# Antibody side chains at the surface of a DUF952 protein

The target is a DUF952 domain-containing protein from Flavobacteriaceae, and the sequence shown may be one domain of it. The binding site spans helical, strand and loop residues.

Target sequence: MVLYEYMRLSDPQQWNELCNNGQIITHFASIDCKYSLYGLHKFIVEVELCITTDKIIGKKPFVETHAMEKYLGNFNIN

The binder is an antibody Fv, with heavy chain (HC) and light chain (LC) each numbered sequentially as shown.

Starting design: VH: QITLKESGPTLVKPTQTLTLTCTFSGFDLSEYFEQVSWIRQPPGKALEWLALINGYDSKQNNPSLKSRLTVTKDTSKNQVVLTMTNMDPVDTATYYCARFFQVSSRMYWGQGTLVTVSS VL: DIQMTQSPSSLSTSVGDRVTITCRASQGISNFLAWYQQKPGKAPKLLIYEATTLESGVASRFSGSGSGTDFTFTISSLQPEDVATYFCQQSFQNQWTFGQGTKLEIK

In silico complex, binder last:
Amino acid sequence: MVLYEYMRLSDPQQWNELCNNGQIITHFASIDCKYSLYGLHKFIVEVELCITTDKIIGKKPFVETHAMEKYLGNFNIN
Amino acid sequence: QITLKESGPTLVKPTQTLTLTCTFSGFDLSEYFEQVSWIRQPPGKALEWLALINGYDSKQNNPSLKSRLTVTKDTSKNQVVLTMTNMDPVDTATYYCARFFQVSSRMYWGQGTLVTVSS
Amino acid sequence: DIQMTQSPSSLSTSVGDRVTITCRASQGISNFLAWYQQKPGKAPKLLIYEATTLESGVASRFSGSGSGTDFTFTISSLQPEDVATYFCQQSFQNQWTFGQGTKLEIK
Repeated sequence: MVLYEYMRLSDPQQWNELCNNGQIITHFASIDCKYSLYGLHKFIVEVELCITTDKIIGKKPFVETHAMEKYLGNFNIN
Repeated sequence: QITLKESGPTLVKPTQTLTLTCTFSGFDLSEYFEQVSWIRQPPGKALEWLALINGYDSKQNNPSLKSRLTVTKDTSKNQVVLTMTNMDPVDTATYYCARFFQVSSRMYWGQGTLVTVSS
Repeated sequence: DIQMTQSPSSLSTSVGDRVTITCRASQGISNFLAWYQQKPGKAPKLLIYEATTLESGVASRFSGSGSGTDFTFTISSLQPEDVATYFCQQSFQNQWTFGQGTKLEIK
């Protein structure tokens, strides 16, 4: 499944695919938010969490490497 | 506040089926990335992961025990149920359920319940 | 599956000493490693998650370091209440695996 096909799935289908087939890469925290970075097929999904409640805010699928800059300090892919 | 509690028989005879229930509160298993896992610890030995279930019916079992394990859930009751067939004295252990939130690596354990398998 | 090799298997030392326990993973697990304390007859208590992050309410004398395959757990100054078994656990894969434990005693 390529990124374009993933983005055409319904929102529940996208979450289900990520929860079942995503591979955790790293977690990142800043003052205002938390992110979790997942490898999924041949693209990446960034999950955002509320820093105080740990509730999921949303997700952003992408393939661009410059969007990874905030993860460079602890980035360690298998 | 997250809590989990294991319940079920404390004594089981060889060949019988063990059924354990994990009753939890403080989280909703139907939310994304919530998991409940079963883990056991034989007396004086290391912990062994048994199985997990999530809110989207994804289930994974330890391959060495896969045919013996069944995990089901009732999210309306905040319960997860482990069934383990053909019990043997080597399966004597403390059995734990634990909540794992994948996106934050946060983990909470129940108190555990000792299950003894003997004739 | 990912094997976790923990060292040493037991350790006897004095109050106030620095304690170091190591875990090695059979493959890279990034920072998805947790450290637990377990006292006899009790459930495991999470001390450190994501290799370095202290769980809420855990004393600052406990710390963790490492990433990839090699991880270290440290008690900066051993206290009498720290007598327990300590073990690591990887959460990189859904099939969790655990170190065999290090029994810590005071001389």

On the target, the site's helical part includes W15, N16, L18, C19 and N20. Strands supply Q23 through H27, S36, Y38, V47 and L49, while D54 and I56 lie in a loop.

All structures and binding outcomes here are computed predictions, and none is an experimental measurement. Each variant is compared with the template, meaning the best design so far.

## Around target N20 and Q23

Could you say whether HC S58G is a favourable swap for binding the target?

Result: Yes, it is predicted to be favourable, and this variant becomes the template. The CDR-H2 serine lies against target N20 and hydrogen-bonds to it. Glycine only grazes N20, but neighbouring HC D57 gains a hydrogen bond to it. Removing the side chain may let the loop settle more comfortably against the helix.

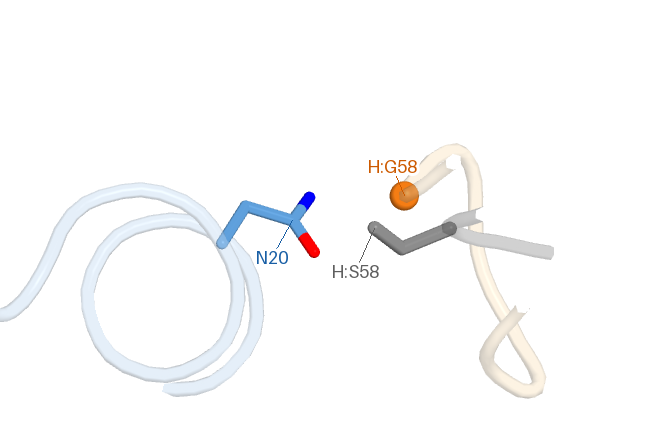
HC S58G beside target N20, with the old side chain in gray, the new residue in orange and the target in blue. Dashes in these pictures mark polar contacts in a single prediction; the text follows the consensus of the predictions, so the two can differ.

Is the LC F92Y variant predicted to be the better binder?

Result: No, it is predicted to be comparable, and the template keeps phenylalanine. Either CDR-L3 residue rests on target Q23 and hydrogen-bonds to it through the backbone. The added hydroxyl finds no target partner, and LC F32 loses its contact with target T26.

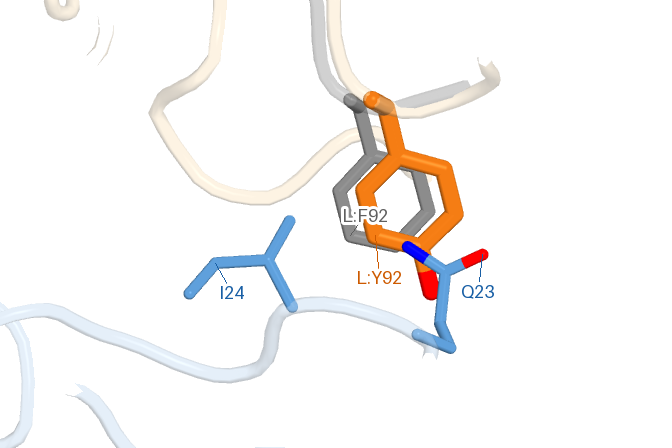
LC F92Y beside target Q23 and I24.

True or false: relative to the template, HC G58Y would favour binding.

Result: False; it is predicted to disfavour binding. Glycine sits at the fringe of target N20, and the tyrosine variant cannot be placed reliably. A bulky ring may crowd this part of CDR-H2.

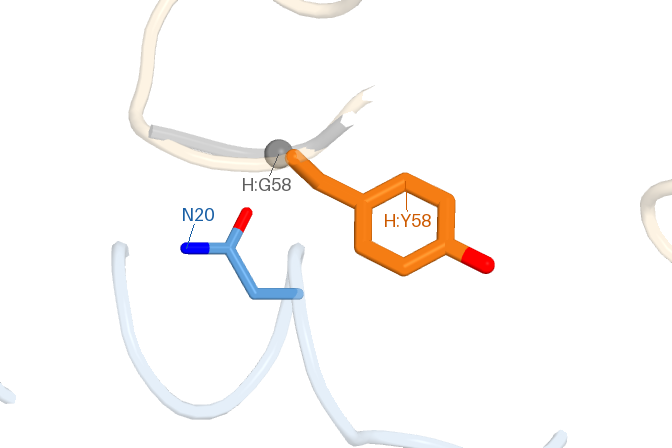
HC G58Y near target N20.

Could LC F92T give the binder a tighter hold on the target?

Result: No, the predicted hold is looser. Phenylalanine meets target Q23 through both packing and a backbone hydrogen bond, while the arrangement with threonine is uncertain. A short, branched side chain may be a poor substitute for a flat ring.

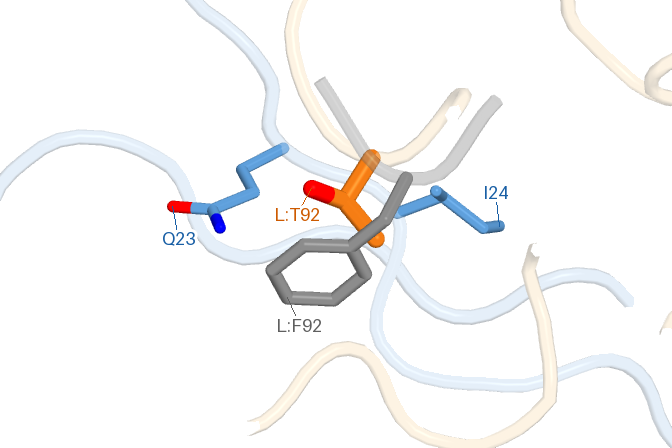
LC F92T with target Q23 and I24.

## Target H27, its neighbouring strands and the helix

Is LC E50Q a favourable change for binding?

Result: No, it is predicted to be strongly unfavourable. The CDR-L2 glutamate touches target H27 and hydrogen-bonds to it, and no dependable structure emerges with glutamine. The two side chains are similar in size, which suggests that the histidine prefers a negatively charged partner.

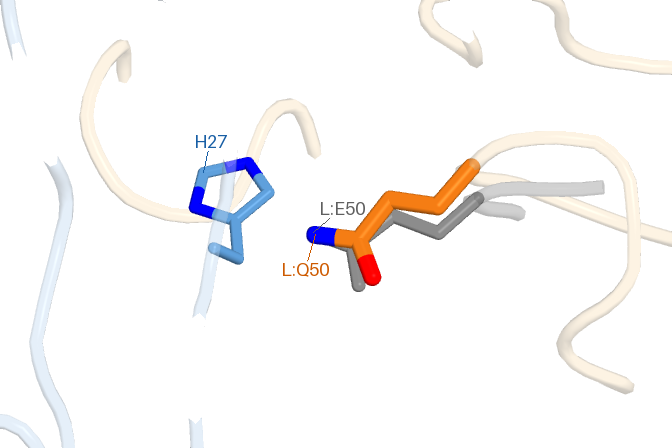
LC E50Q beside target H27.

Is the HC Y56F variant predicted to bind better?

Result: No, predicted binding is about the same, so tyrosine stays. Both rings lie against target N16 from CDR-H2. The hydroxyl that distinguishes them appears to add little here.

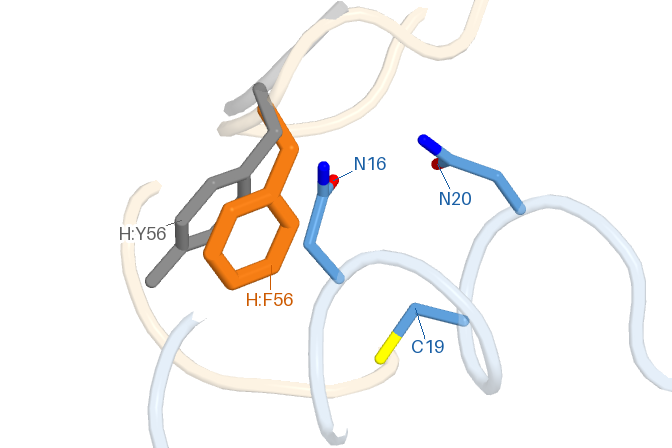
HC Y56F with target N16, C19 and N20.

True or false: HC V103P would favour binding over the template.

Result: True, by a large predicted margin, and proline is carried forward. In CDR-H3, valine contacts target Y38 and L49 and makes backbone hydrogen bonds to target H27 and S36. Proline keeps only the L49 contact and the H27 bond.

Its neighbours change too. HC F101 reaches target I56, and HC Q102 gains packing against target I24 and a backbone hydrogen bond to H27, while HC S105 loses its bond to H27. Proline restricts the backbone, so it may hold the whole loop in a shape that suits the strands.

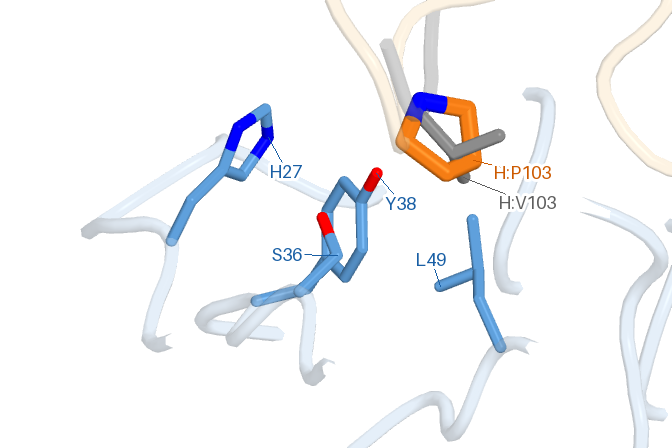
HC V103P among target H27, S36, Y38 and L49.

Could HC G58D tighten the binder's hold?

Result: No, a looser hold is expected. Aspartate presses against target N20, which glycine hardly reaches, and LC S30 gains a hydrogen bond to the backbone of target I25. These added contacts do not explain the decline. As with serine and tyrosine, having a side chain here may itself carry a cost.

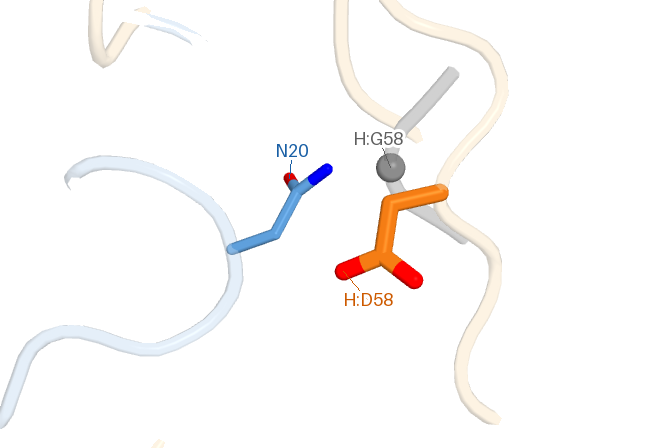
HC G58D beside target N20.

## From the D54 loop to the Q23 strand

Would you expect HC F101Y to be a favourable swap?

Result: It is predicted to be neutral, and the template is unchanged. This CDR-H3 phenylalanine contacts the nonpolar target residues L49 and I56. Tyrosine instead lies against target D54 and hydrogen-bonds to its backbone, and HC S104 also comes into contact with D54. The gains and losses appear to cancel.

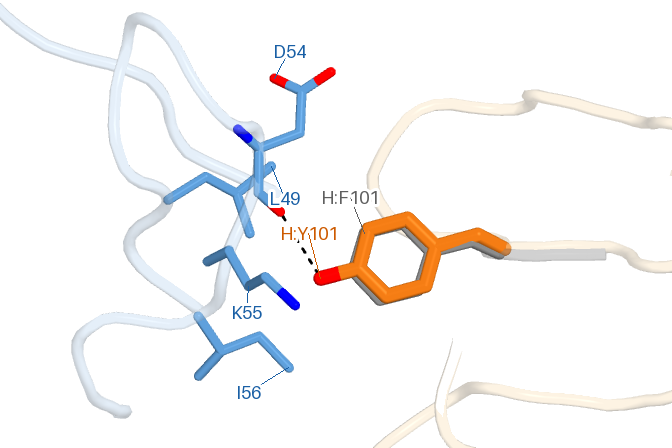
HC F101Y with target L49, D54, K55 and I56.

Is the LC E50S variant predicted to be the better binder?

Result: No, it is predicted to be far worse. Glutamate reaches and hydrogen-bonds to target H27, whereas serine's contacts cannot be assigned with confidence. Serine is shorter and, like glutamine, uncharged, again suggesting that the carboxylate matters.

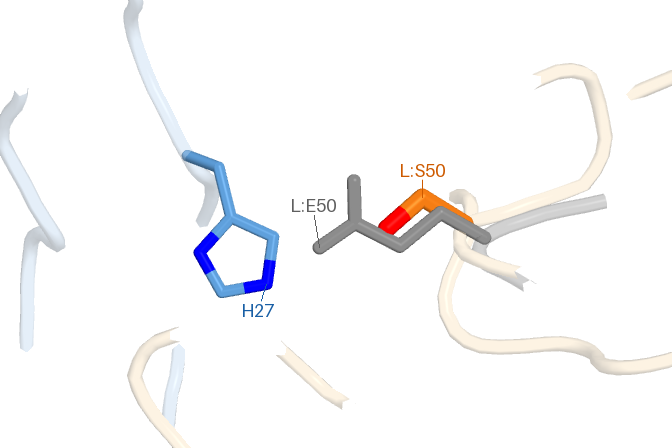
LC E50S near target H27.

True or false: relative to the template, LC F92L would favour binding.

Result: False; it is computed to disfavour binding greatly. Leucine keeps both the packing and the backbone hydrogen bond at target Q23, so the local contacts do not explain the drop. Elsewhere, HC Q102 loses its backbone bond to target H27, HC S105 gains a bond to H27, and HC F33 touches target V47. The aromatic ring may help position the wider interface.

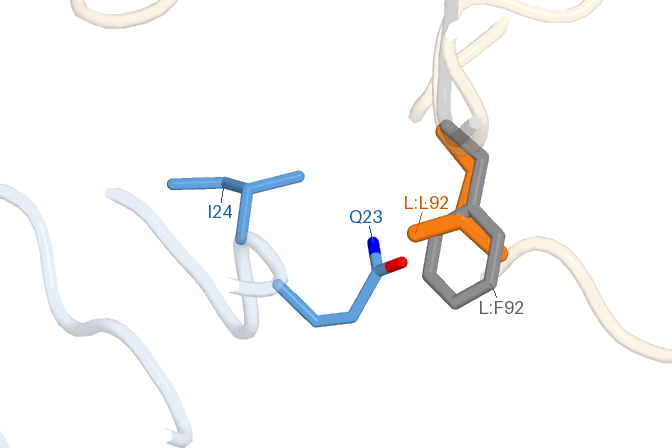
LC F92L beside target Q23 and I24.

Could LC F92V give a tighter hold?

Result: No, the modelled hold is looser. Valine touches target Q23 and I24 but lacks phenylalanine's backbone hydrogen bond to Q23. LC E50 also stops packing against target H27, although HC S105 bonds to H27 and HC F33 reaches target V47. Together with threonine and leucine, valine points to a preference for an aromatic residue here.

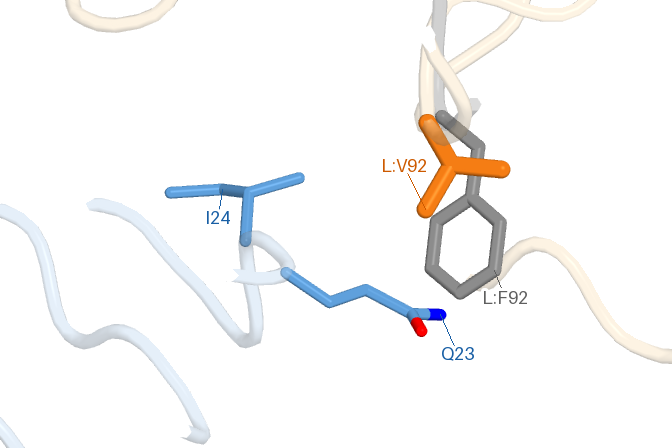
LC F92V with target Q23 and I24.

## The nonpolar patches and their borders

Is HC F33V a favourable change for binding the target?

Result: No, it is predicted to be highly unfavourable. From CDR-H1, phenylalanine fits against target W15, L18, C19 and Y38, a largely nonpolar patch where helix meets strand. The valine variant has no trustworthy placement, but its side chain is probably too small to span that surface.

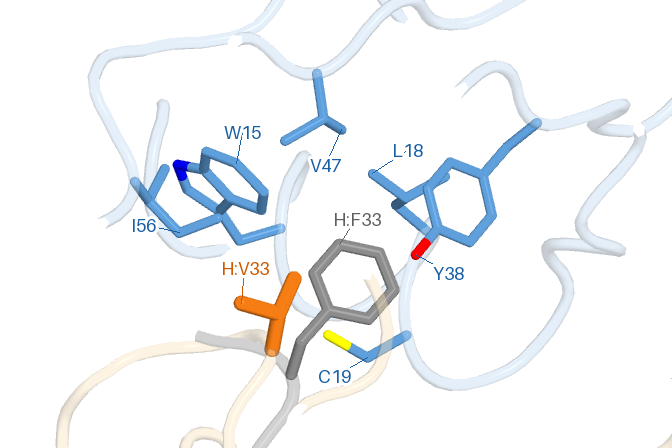
HC F33V among target W15, L18, C19, Y38, V47 and I56.

Is the LC F32M variant predicted to bind better?

Result: No, it is predicted to bind much worse. The CDR-L1 phenylalanine covers target I24, I25, T26 and H27, while methionine reaches only I24 and H27. HC Q102 loses its backbone bond to H27, and new contacts from HC S105 to H27 and HC F33 to target V47 do not compensate. A flat ring seems to cover this strand better than a flexible chain.

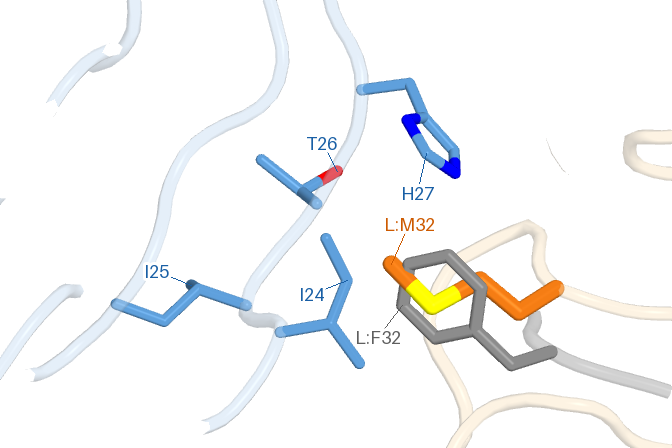
LC F32M along target I24, I25, T26 and H27.

True or false: HC R106H would favour binding over the template.

Result: False; predicted binding is weaker. The CDR-H3 arginine only brushes target D54, whereas histidine hydrogen-bonds to it, so direct contacts do not account for the result. Arginine's positive charge may attract the aspartate from a distance, which a mostly neutral histidine would do less well.

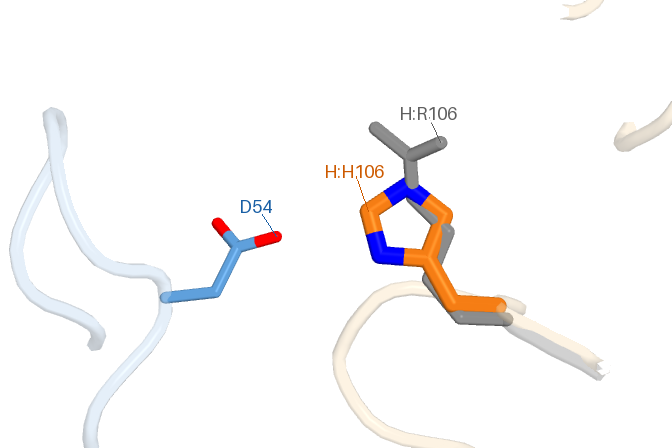
HC R106H beside target D54.

Could LC F32Y give the binder a tighter hold?

Result: No, the predicted hold is far looser. Of the target stretch from I24 to H27 that phenylalanine covers, tyrosine retains only I24. HC Q102 loses its backbone bond to target H27, while HC S104 gains a hydrogen bond to target D54. Making room for the hydroxyl may displace the ring.

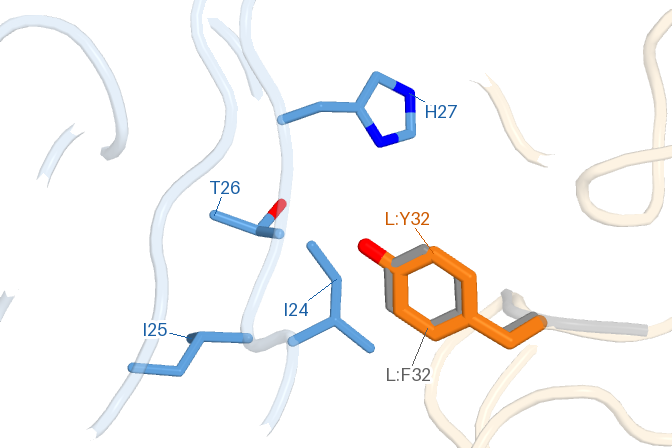
LC F32Y along target I24, I25, T26 and H27.

Could you say whether HC Y32A is a favourable swap?

Result: Yes, it is predicted to be favourable, and alanine joins the template. The CDR-H1 tyrosine contacts target W15 and I56, and alanine keeps only W15. However, HC Y56 now also rests on W15, and HC D57 gains a backbone hydrogen bond to target N16. The smaller side chain may let CDR-H2 approach the helix more closely.

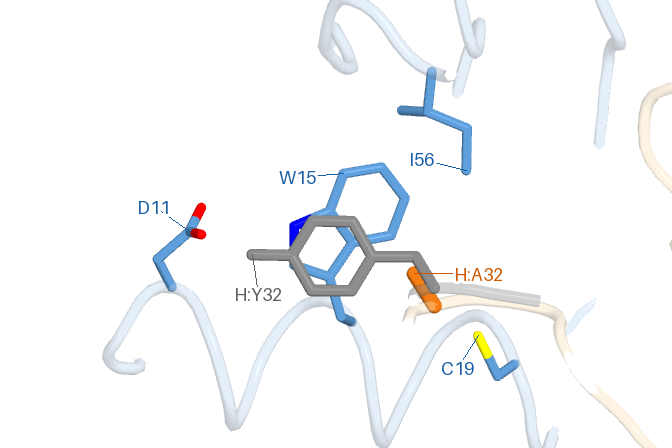
HC Y32A with target D11, W15, C19 and I56.

With HC A32 in the template, is the LC F32Y variant predicted to be the better binder?

Result: No, it is predicted to be worse. Here tyrosine touches target I24 and H27 and hydrogen-bonds to the backbone of T26, but lacks phenylalanine's packing against I25 and T26. HC F101 gains contact with target L49, and HC Q102 and S104 gain hydrogen bonds to target Y38 and D54, respectively. HC Q102 again loses its backbone bond to H27, and this loss, with the reduced strand coverage, may outweigh the additions.

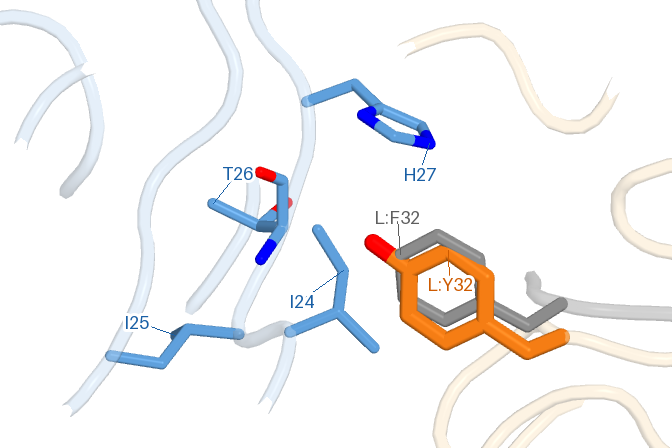
LC F32Y beside target I24, I25, T26 and H27.

## The interface as a whole

The best design carries HC Y32A, S58G and V103P. It is predicted to bind far better than the starting design, and its interface is modelled with confidence.

Final design: VH: QITLKESGPTLVKPTQTLTLTCTFSGFDLSEAFEQVSWIRQPPGKALEWLALINGYDGKQNNPSLKSRLTVTKDTSKNQVVLTMTNMDPVDTATYYCARFFQPSSRMYWGQGTLVTVSS VL: DIQMTQSPSSLSTSVGDRVTITCRASQGISNFLAWYQQKPGKAPKLLIYEATTLESGVASRFSGSGSGTDFTFTISSLQPEDVATYFCQQSFQNQWTFGQGTKLEIK

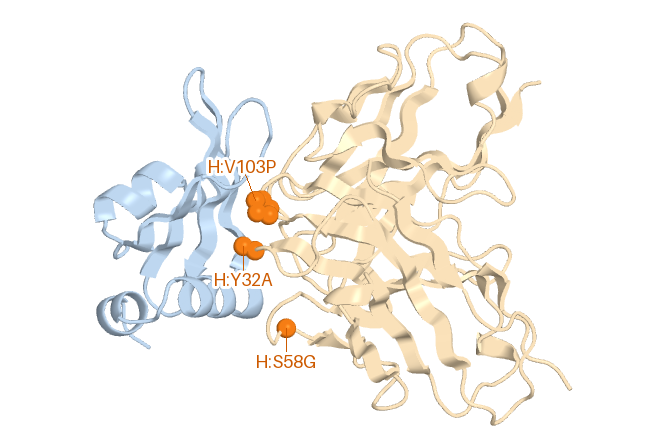
The final complex, with the target in pale blue, the binder in pale orange and side chains that differ from the start as orange spheres.

Along the target strand from Q23 to H27, the predictions favour aromatic packing and well-placed hydrogen bonds. They call for glutamate at LC 50 facing H27, phenylalanine at LC 32 covering I24 through H27, and phenylalanine or tyrosine at LC 92 beside Q23 and I24. Proline is preferred to valine at HC 103, where its backbone and that of HC Q102 both bond to H27.

At the helix, the predictions favour phenylalanine at HC 33 against target W15, L18, C19 and nearby Y38, with small residues close by: alanine at HC 32 and glycine at HC 58. HC N54 and D57 supply hydrogen bonds to target N20 and N16, respectively. Phenylalanine and tyrosine serve about equally at HC 56 and HC 101, and arginine is preferred to histidine at HC 106, near target D54.

The swaps to avoid, on these predictions, are those that remove the charge at LC 50, take the ring from HC 33, LC 32 or LC 92, add a hydroxyl to the LC 32 ring, or put a side chain at HC 58. An extra contact alone is a poor guide, since each favoured swap gives up contacts of its own while other binder residues gain them.